A binder for this site on a questin oxidase family protein from unclassified Roseateles had to cover a largely helical surface rich in leucine, valine and alanine while also accommodating the charged and polar side chains among them. The starting point was an 89-residue minibinder. All structures and effects described here were computed, and none was measured.

Target sequence: MQHAARLPGFDGYVERPRLTLDALAEASLAVYLTRHQFAALHLVTGTHALRVLLEAAASRGLEVDEGQVLRTAWRAWLGTYLSELRPAPAWALVQAGQAAEDDWTRALPSLHASMNDHRIKVADAAREEWRHRGWPGYALCLRAEGAAK

Starting binder: NDDAFFKLLASSPDTNLSKFIYQLYESSGGSSEIYKAIGNFLIFLLPGEASFASADDDDDDDDDDESLEEFLEEIEKEWNEEIKSGEFQ

Computed backbone of the complex, before any changes:
Amino acid sequence: MQHAARLPGFDGYVERPRLTLDALAEASLAVYLTRHQFAALHLVTGTHALRVLLEAAASRGLEVDEGQVLRTAWRAWLGTYLSELRPAPAWALVQAGQAAEDDWTRALPSLHASMNDHRIKVADAAREEWRHRGWPGYALCLRAEGAAK
Amino acid sequence: NDDAFFKLLASSPDTNLSKFIYQLYESSGGSSEIYKAIGNFLIFLLPGEASFASADDDDDDDDDDESLEEFLEEIEKEWNEEIKSGEFQ
Repeated sequence: MQHAARLPGFDGYVERPRLTLDALAEASLAVYLTRHQFAALHLVTGTHALRVLLEAAASRGLEVDEGQVLRTAWRAWLGTYLSELRPAPAWALVQAGQAAEDDWTRALPSLHASMNDHRIKVADAAREEWRHRGWPGYALCLRAEGAAK
Repeated sequence: NDDAFFKLLASSPDTNLSKFIYQLYESSGGSSEIYKAIGNFLIFLLPGEASFASADDDDDDDDDDESLEEFLEEIEKEWNEEIKSGEFQ
């Protein structure tokens, strides 16, 4: 409890009015890139899933309070972050380097040979998020070993 | 199982979120993409419930080899087609 209260963003992010899906996606990627841990993988795939659901709701004309959905998602994100003992987010890796479409197609043989559902799921989510926001760090999800398996 | 799915939604502390997920579930029309996204989002929403969420929809998400191979084939098709079209190089 006291350790969670010491985090500078914990209370502030829960109450911040400018929480966006891109902010949540950036934090998810930064945490995943730290150690490629199994629980952190769900932060990346889960925030991508939220993007899919919000887009589906919009295309179907559903009335959604996106701000409330995002605040609830952020609280869940923080719950996972704290349960993983606050891994230091790799913010610098999010925009480090370059990523191109060839990075993804070069990974296909490895993904196929592995037949690892977690690795394939994170690779798919990372590519879709990269196409949305352009952060080169999503390509680093492809090069992780062991943690994403 | 619909009962386990709705029990999970009913345990959510945010009724706006439950309404959001339920509306998408009702309107999905059998879309596997939306069902998978709901499952992945529920796992994300419920930290420490990964084994419970796996029990509710786990046979589908951490799937047998046939479902995973179909998913990978869809990915390969999409990635190769997008490269051919030249979008967002």

Mutations always refer to the binder. Each variant was compared with the parent, the best design up to that point, and its mutations were carried forward only where stated.

D65T altered a loop residue with no stable target contact. It was predicted to be harmless. The pose shifted, but threonine likewise found no partner.

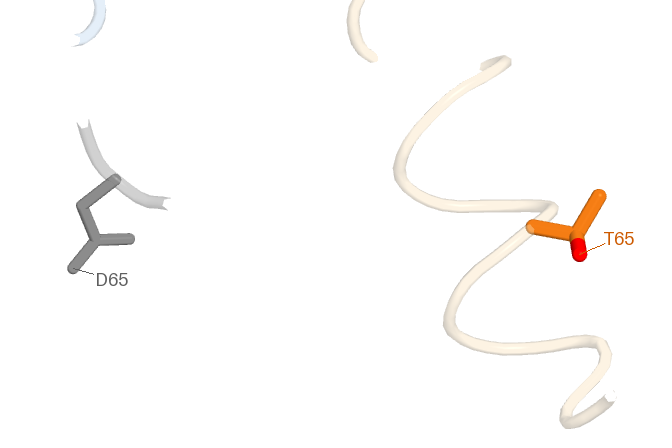
D65T with the old binder overlaid on the new pose, old side chain gray and new orange; target residues, blue in close-ups, are too distant to appear. Dashes in these pictures mark polar contacts in a single prediction; the text goes by what most predictions agree on, which may be fewer bonds.

L24F, I38Q and L72N were tested together. L24 in helix 2 had packed against target L53, A56, A57 and L62, I38 in helix 3 against L53, and L72 in helix 4 against nothing consistently. The variant was expected to reduce affinity sharply. No reliable pose emerged; added bulk or polarity beside target L53 may have been responsible.

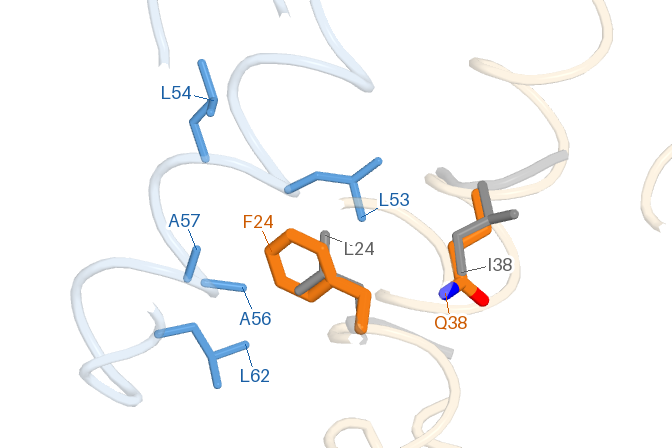
L24F and I38Q with target L53, L54, A56, A57 and L62.

N80D placed a negative charge at a helix 4 position that had no steady partner. This was computed to be favorable, and the variant became the parent. D80 formed a salt bridge with target R71, and in the shifted pose binder F71 reached target L7 and F10, while binder I75 reached P17. The charge pair and the extra packing could both have contributed.

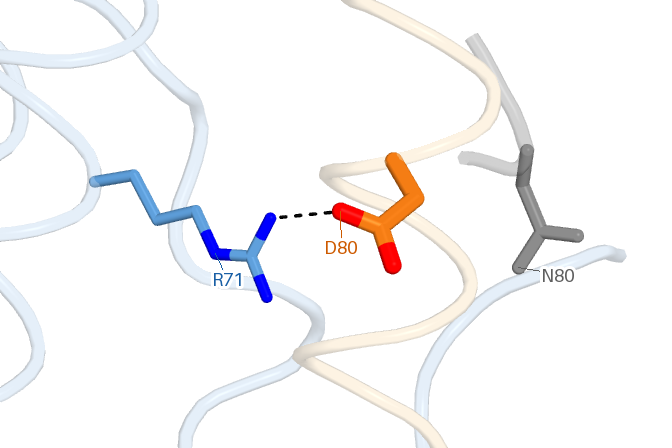
N80D with target R71, the old binder overlaid on the new pose.

In the variant carrying F20Y, Q23M and E82W, the original F20 had lain among target L50, L53, L54, V64 and V69. Q23 had grazed target L62 and E63, and E82 had paired with target R16. The modelled interface deteriorated severely, leaving no dependable pose. Burying a hydroxyl among nonpolar residues was one plausible cause, and removing the salt bridge another.

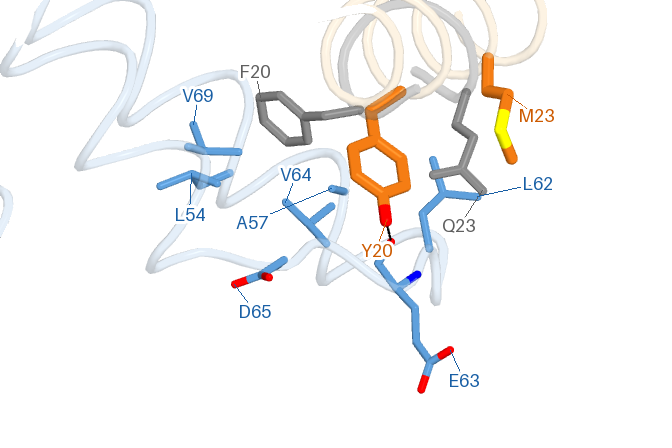
F20Y and Q23M with target L54, A57, L62, V64 and V69.

F52I and A55M changed two helix 3 residues without stable contacts, while F71E replaced the ring resting on target L7 and F10. The net effect was computed to be neutral. I52 and M55 remained unengaged, and E71 paired with target R86 in a shifted pose. That bridge may have offset the contacts lost with target P17 and R16.

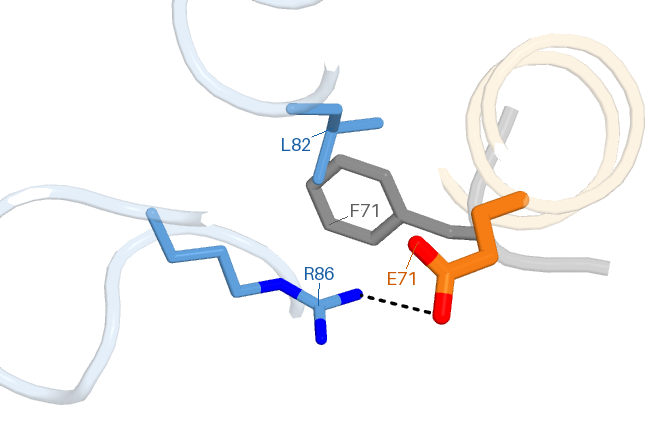
F71E with target L82 and R86, the old binder overlaid on the new pose.

I34R, I38V and E78D affected residues that had touched target A56, L53 and R16, respectively, the last through a salt bridge. The combination was predicted to be very harmful, and no pose could be assigned with confidence. Arginine near target R60 might have been repelled, although the two shortened side chains could also have mattered.

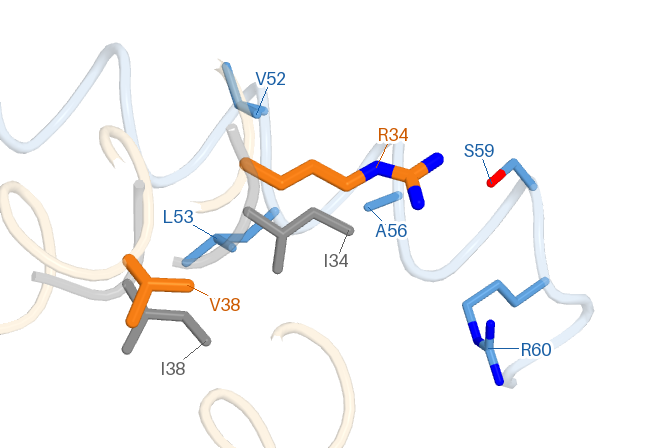
I34R and I38V with target V52, L53, A56 and R60.

L17F, F20W and S27T all fell in helix 2, where L17 had touched target T72, F20 had occupied the nonpolar patch, and S27 had made a backbone hydrogen bond with target R60. No appreciable change in affinity was expected. F17 met target V69, W20 retained most of the patch and added A57, and T27 only brushed R60. The patch evidently had room for a larger ring.

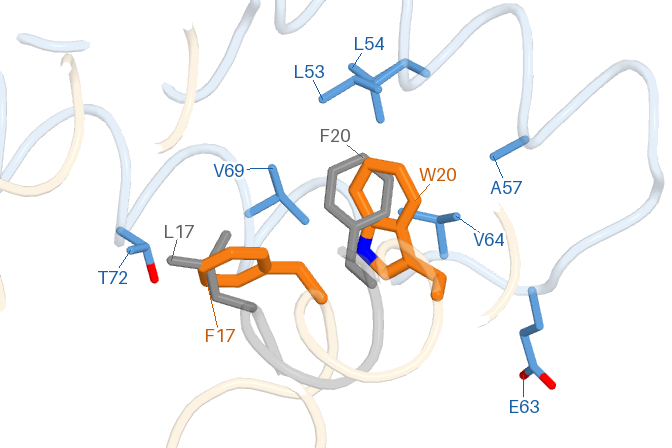
F20W and L17F with target L53, L54, A57, V64, V69 and T72.

S27W alone replaced the serine bonded to target R60. It was expected to hurt binding. Tryptophan leaned on target L62 instead, the pose moved, and packing on target A56, F10 and P17 disappeared. Since threonine had been tolerated, bulk was a likelier cause than the missing hydrogen bond.

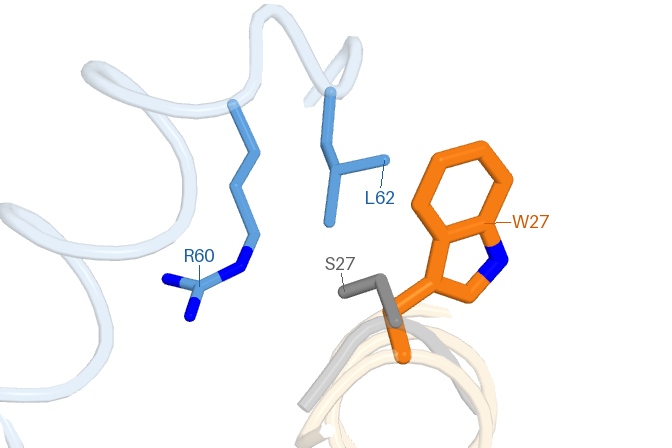
S27W with target R60 and L62.

F44L was combined with L68S and E78V. F44 in helix 3 had contacted target L24, L43, G46, T47, A73, A76 and W77; L68 had touched target F10 and L82, and E78 had paired with R16. The result was computed to be unfavorable. In the altered pose, L44 kept only L43 and G46, and neither S68 nor V78 held a contact. Leucine probably underfilled the pocket, but all three mutations removed interactions.

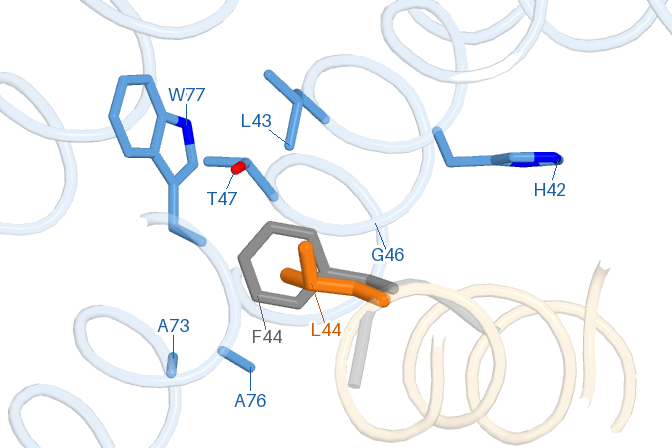
F44L with target L43, G46, T47, A73, A76 and W77.

N16K, L17T and P47Y replaced residues that had packed against target Q68, T72 and T80, respectively. The modelled interface improved, and all three were kept. K16 added a salt bridge with target D65, T17 hydrogen-bonded to T72, and Y47 reached A39 as well as T80. The pose shifted, releasing target L7 and F10 from binder F71. Better pairing of polar groups may explain the gain, though no mutation was isolated.

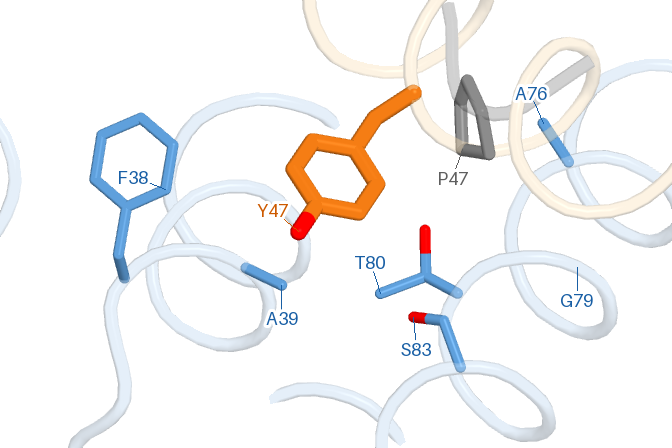
P47Y with target F38, A39 and T80.

S12V, F52I and L72I followed. Only F52 had steady contacts, now with target R75, L78 and G79. The set was predicted to be helpful and was carried forward. Loop residue V12 stayed free, I52 retained R75 and G79, and I72 gained target F38. This new nonpolar contact was a possible reason, but the contacts explained little.

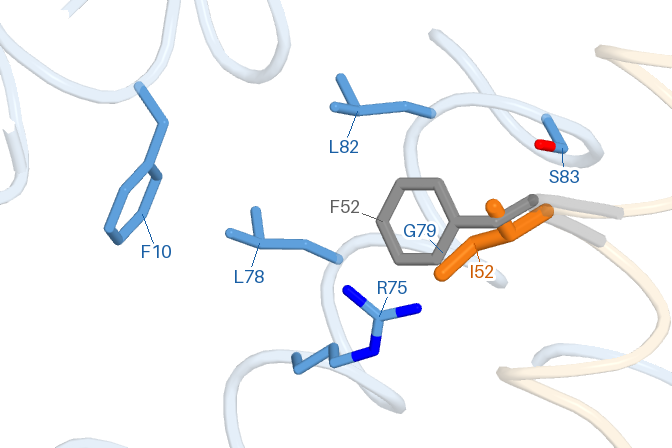
F52I with target F10, R75, L78 and G79.

T17L, L24N and E76Y changed the threonine bonded to target T72, the leucine spanning target L53, A56, A57 and L62, and a helix 4 glutamate that hydrogen-bonded to target H42 and H118. A large loss of affinity was expected. The binder moved: L17 met target V64 and V69, N24 scarcely reached R60, and Y76 turned to R71. Leucine had served at position 17 earlier, so the lost packing at 24 and the lost histidine bonds were the stronger suspects.

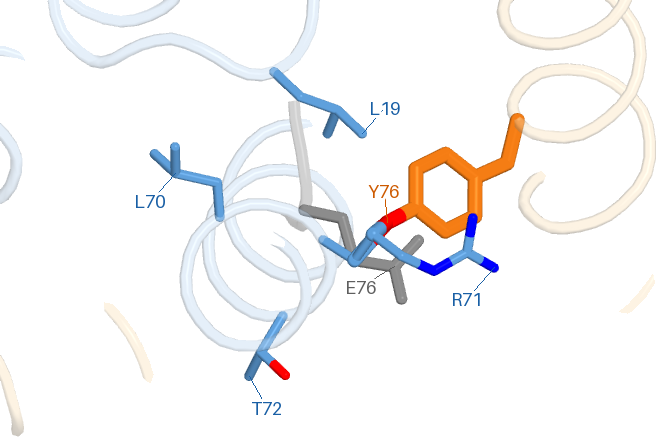
T17L, L24N and E76Y variant, showing E76Y with target L19, L70, R71 and T72, the old binder overlaid on the new pose.

P13M, I43L and L45F involved two residues lying against target T72 and one, I43, at the fringe of target H42. They were predicted to be harmless. The pose shifted and M13 lost its contact, while F45 retained T72 and L43 remained marginal, suggesting that these positions were permissive.

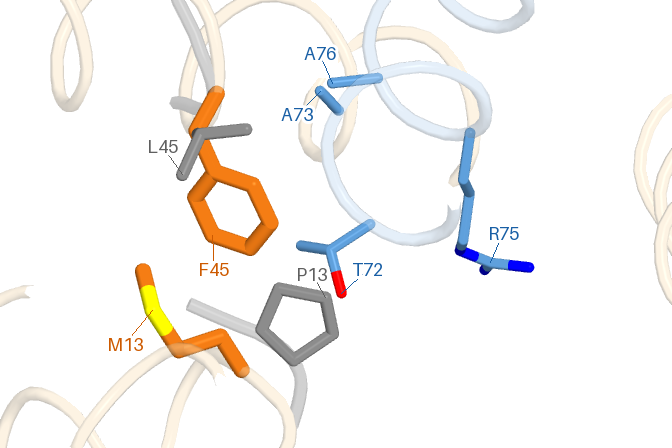
L45F and P13M with target T72, A73, R75 and A76.

Before the mutations E33W, G48P and I72V, E33 had touched target V52, G48 had skimmed A76, G79 and T80, and I72 had rested on F38. The modelled interface was about as good afterward. W33 and V72 had no steady partners, whereas P48 packed against target A76 and G79, so gains and losses may have cancelled.

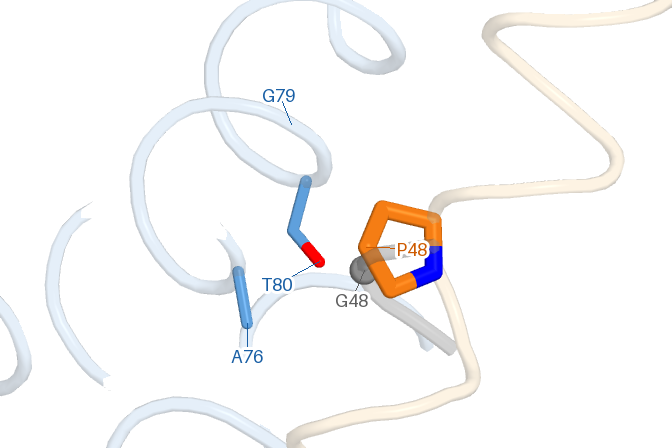
G48P with target A76, G79 and T80.

A37D, F41L and F44L lay along one face of helix 3. A37 had contacted target A49, V52 and L53, F41 had covered L50, L53 and A73, and F44 had filled the pocket by W77. This variant was computed to be strongly unfavorable. The pose changed, D37 paired with target K121, L41 kept L50 and L53, and L44 touched only A76. A salt bridge apparently could not compensate for so much lost nonpolar packing.

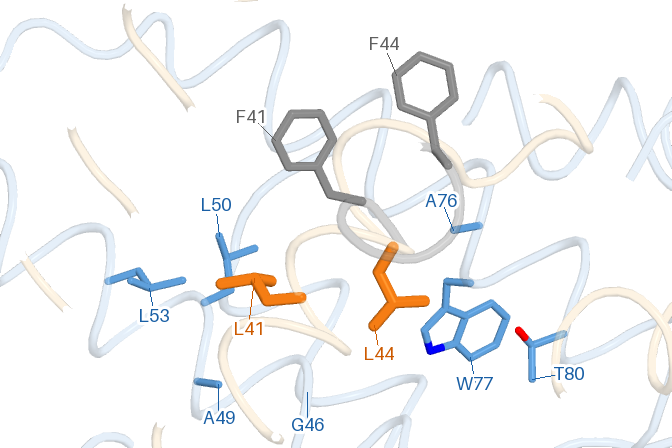
F44L and F41L with target G46, L50, L53, A76 and W77, the old binder overlaid on the new pose.

A37P, Y47A and S51N replaced that same alanine, the tyrosine on target F38, A39 and H42, and a serine loosely adjoining G79, T80 and S83. They were expected neither to help nor to hurt. P37 preserved the alanine's contacts, and A47 barely reached the target. N51 hydrogen-bonded to target T80 and packed more widely, perhaps making up for the missing ring.

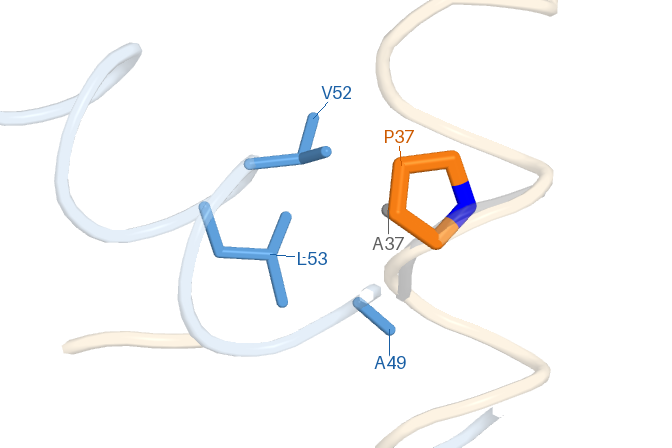
A37P with target A49, V52 and L53.

D14Q, I34S and N40Q were introduced together. Loop residue D14 had touched target Q68 and hydrogen-bonded to T72, I34 had packed on A56, and N40 had hovered near T45, G46, A49 and K121. The variant was expected to enhance affinity and was retained. Q14 hydrogen-bonded to target Q68, both S34 and the backbone of binder L24 bonded to target R60, and Q40 stayed peripheral. These bonds presumably outweighed the packing lost on target V52 and L53.

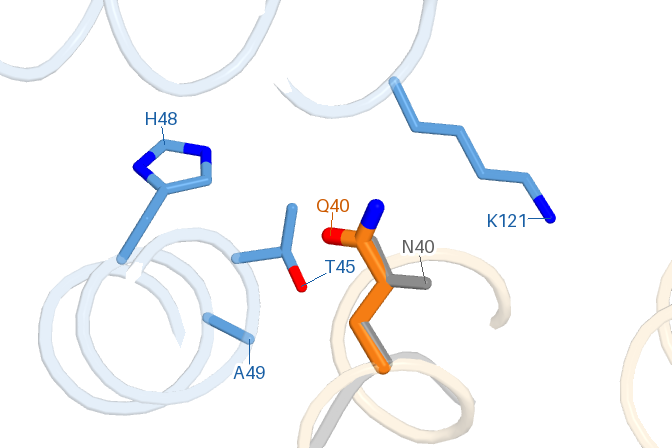
N40Q with target T45, H48, A49 and K121.

That variant was the best overall, with a confidently modelled interface and predicted binding far better than at the start. It carried S12V, D14Q, N16K, L17T, I34S, N40Q, P47Y, F52I, L72I and N80D.

Final binder: NDDAFFKLLASVPQTKTSKFIYQLYESSGGSSESYKAIGQFLIFLLYGEASIASADDDDDDDDDDESLEEFIEEIEKEWDEEIKSGEFQ

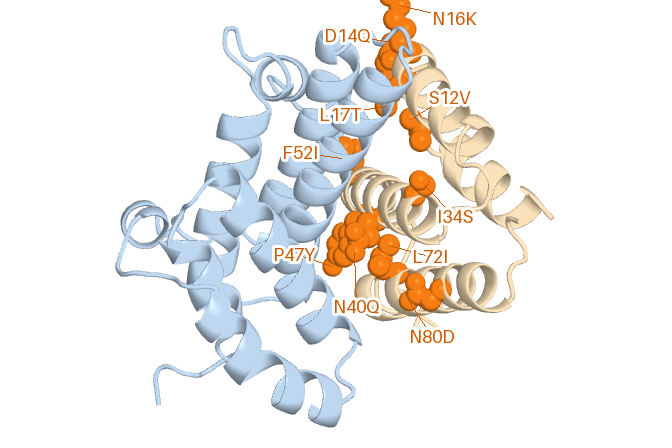
The final complex, with the target pale blue, the binder pale orange and side chains that differ from the start as orange spheres.

The predictions favored a nonpolar core: phenylalanine or tryptophan at binder position 20 and leucine at 24 against the target patch around L53, a compact uncharged residue at 37, and phenylalanines at 41 and 44, the latter beside target W77. Around that core they favored polar partners: Q14, K16 and T17 for target Q68, D65 and T72, serines at 27 and 34 for R60, and E76 for H42 and H118. An acid at 80 was beneficial, although its modelled partner changed from target R71 to K121.

The predictions argued against bulk at 27 and, less directly because the mutations came in groups, against a smaller side chain at 44, arginine at 34, and polar groups at 20, 24, 37 or 38. New salt bridges were computed to be no guarantee of improvement when packing was lost with them.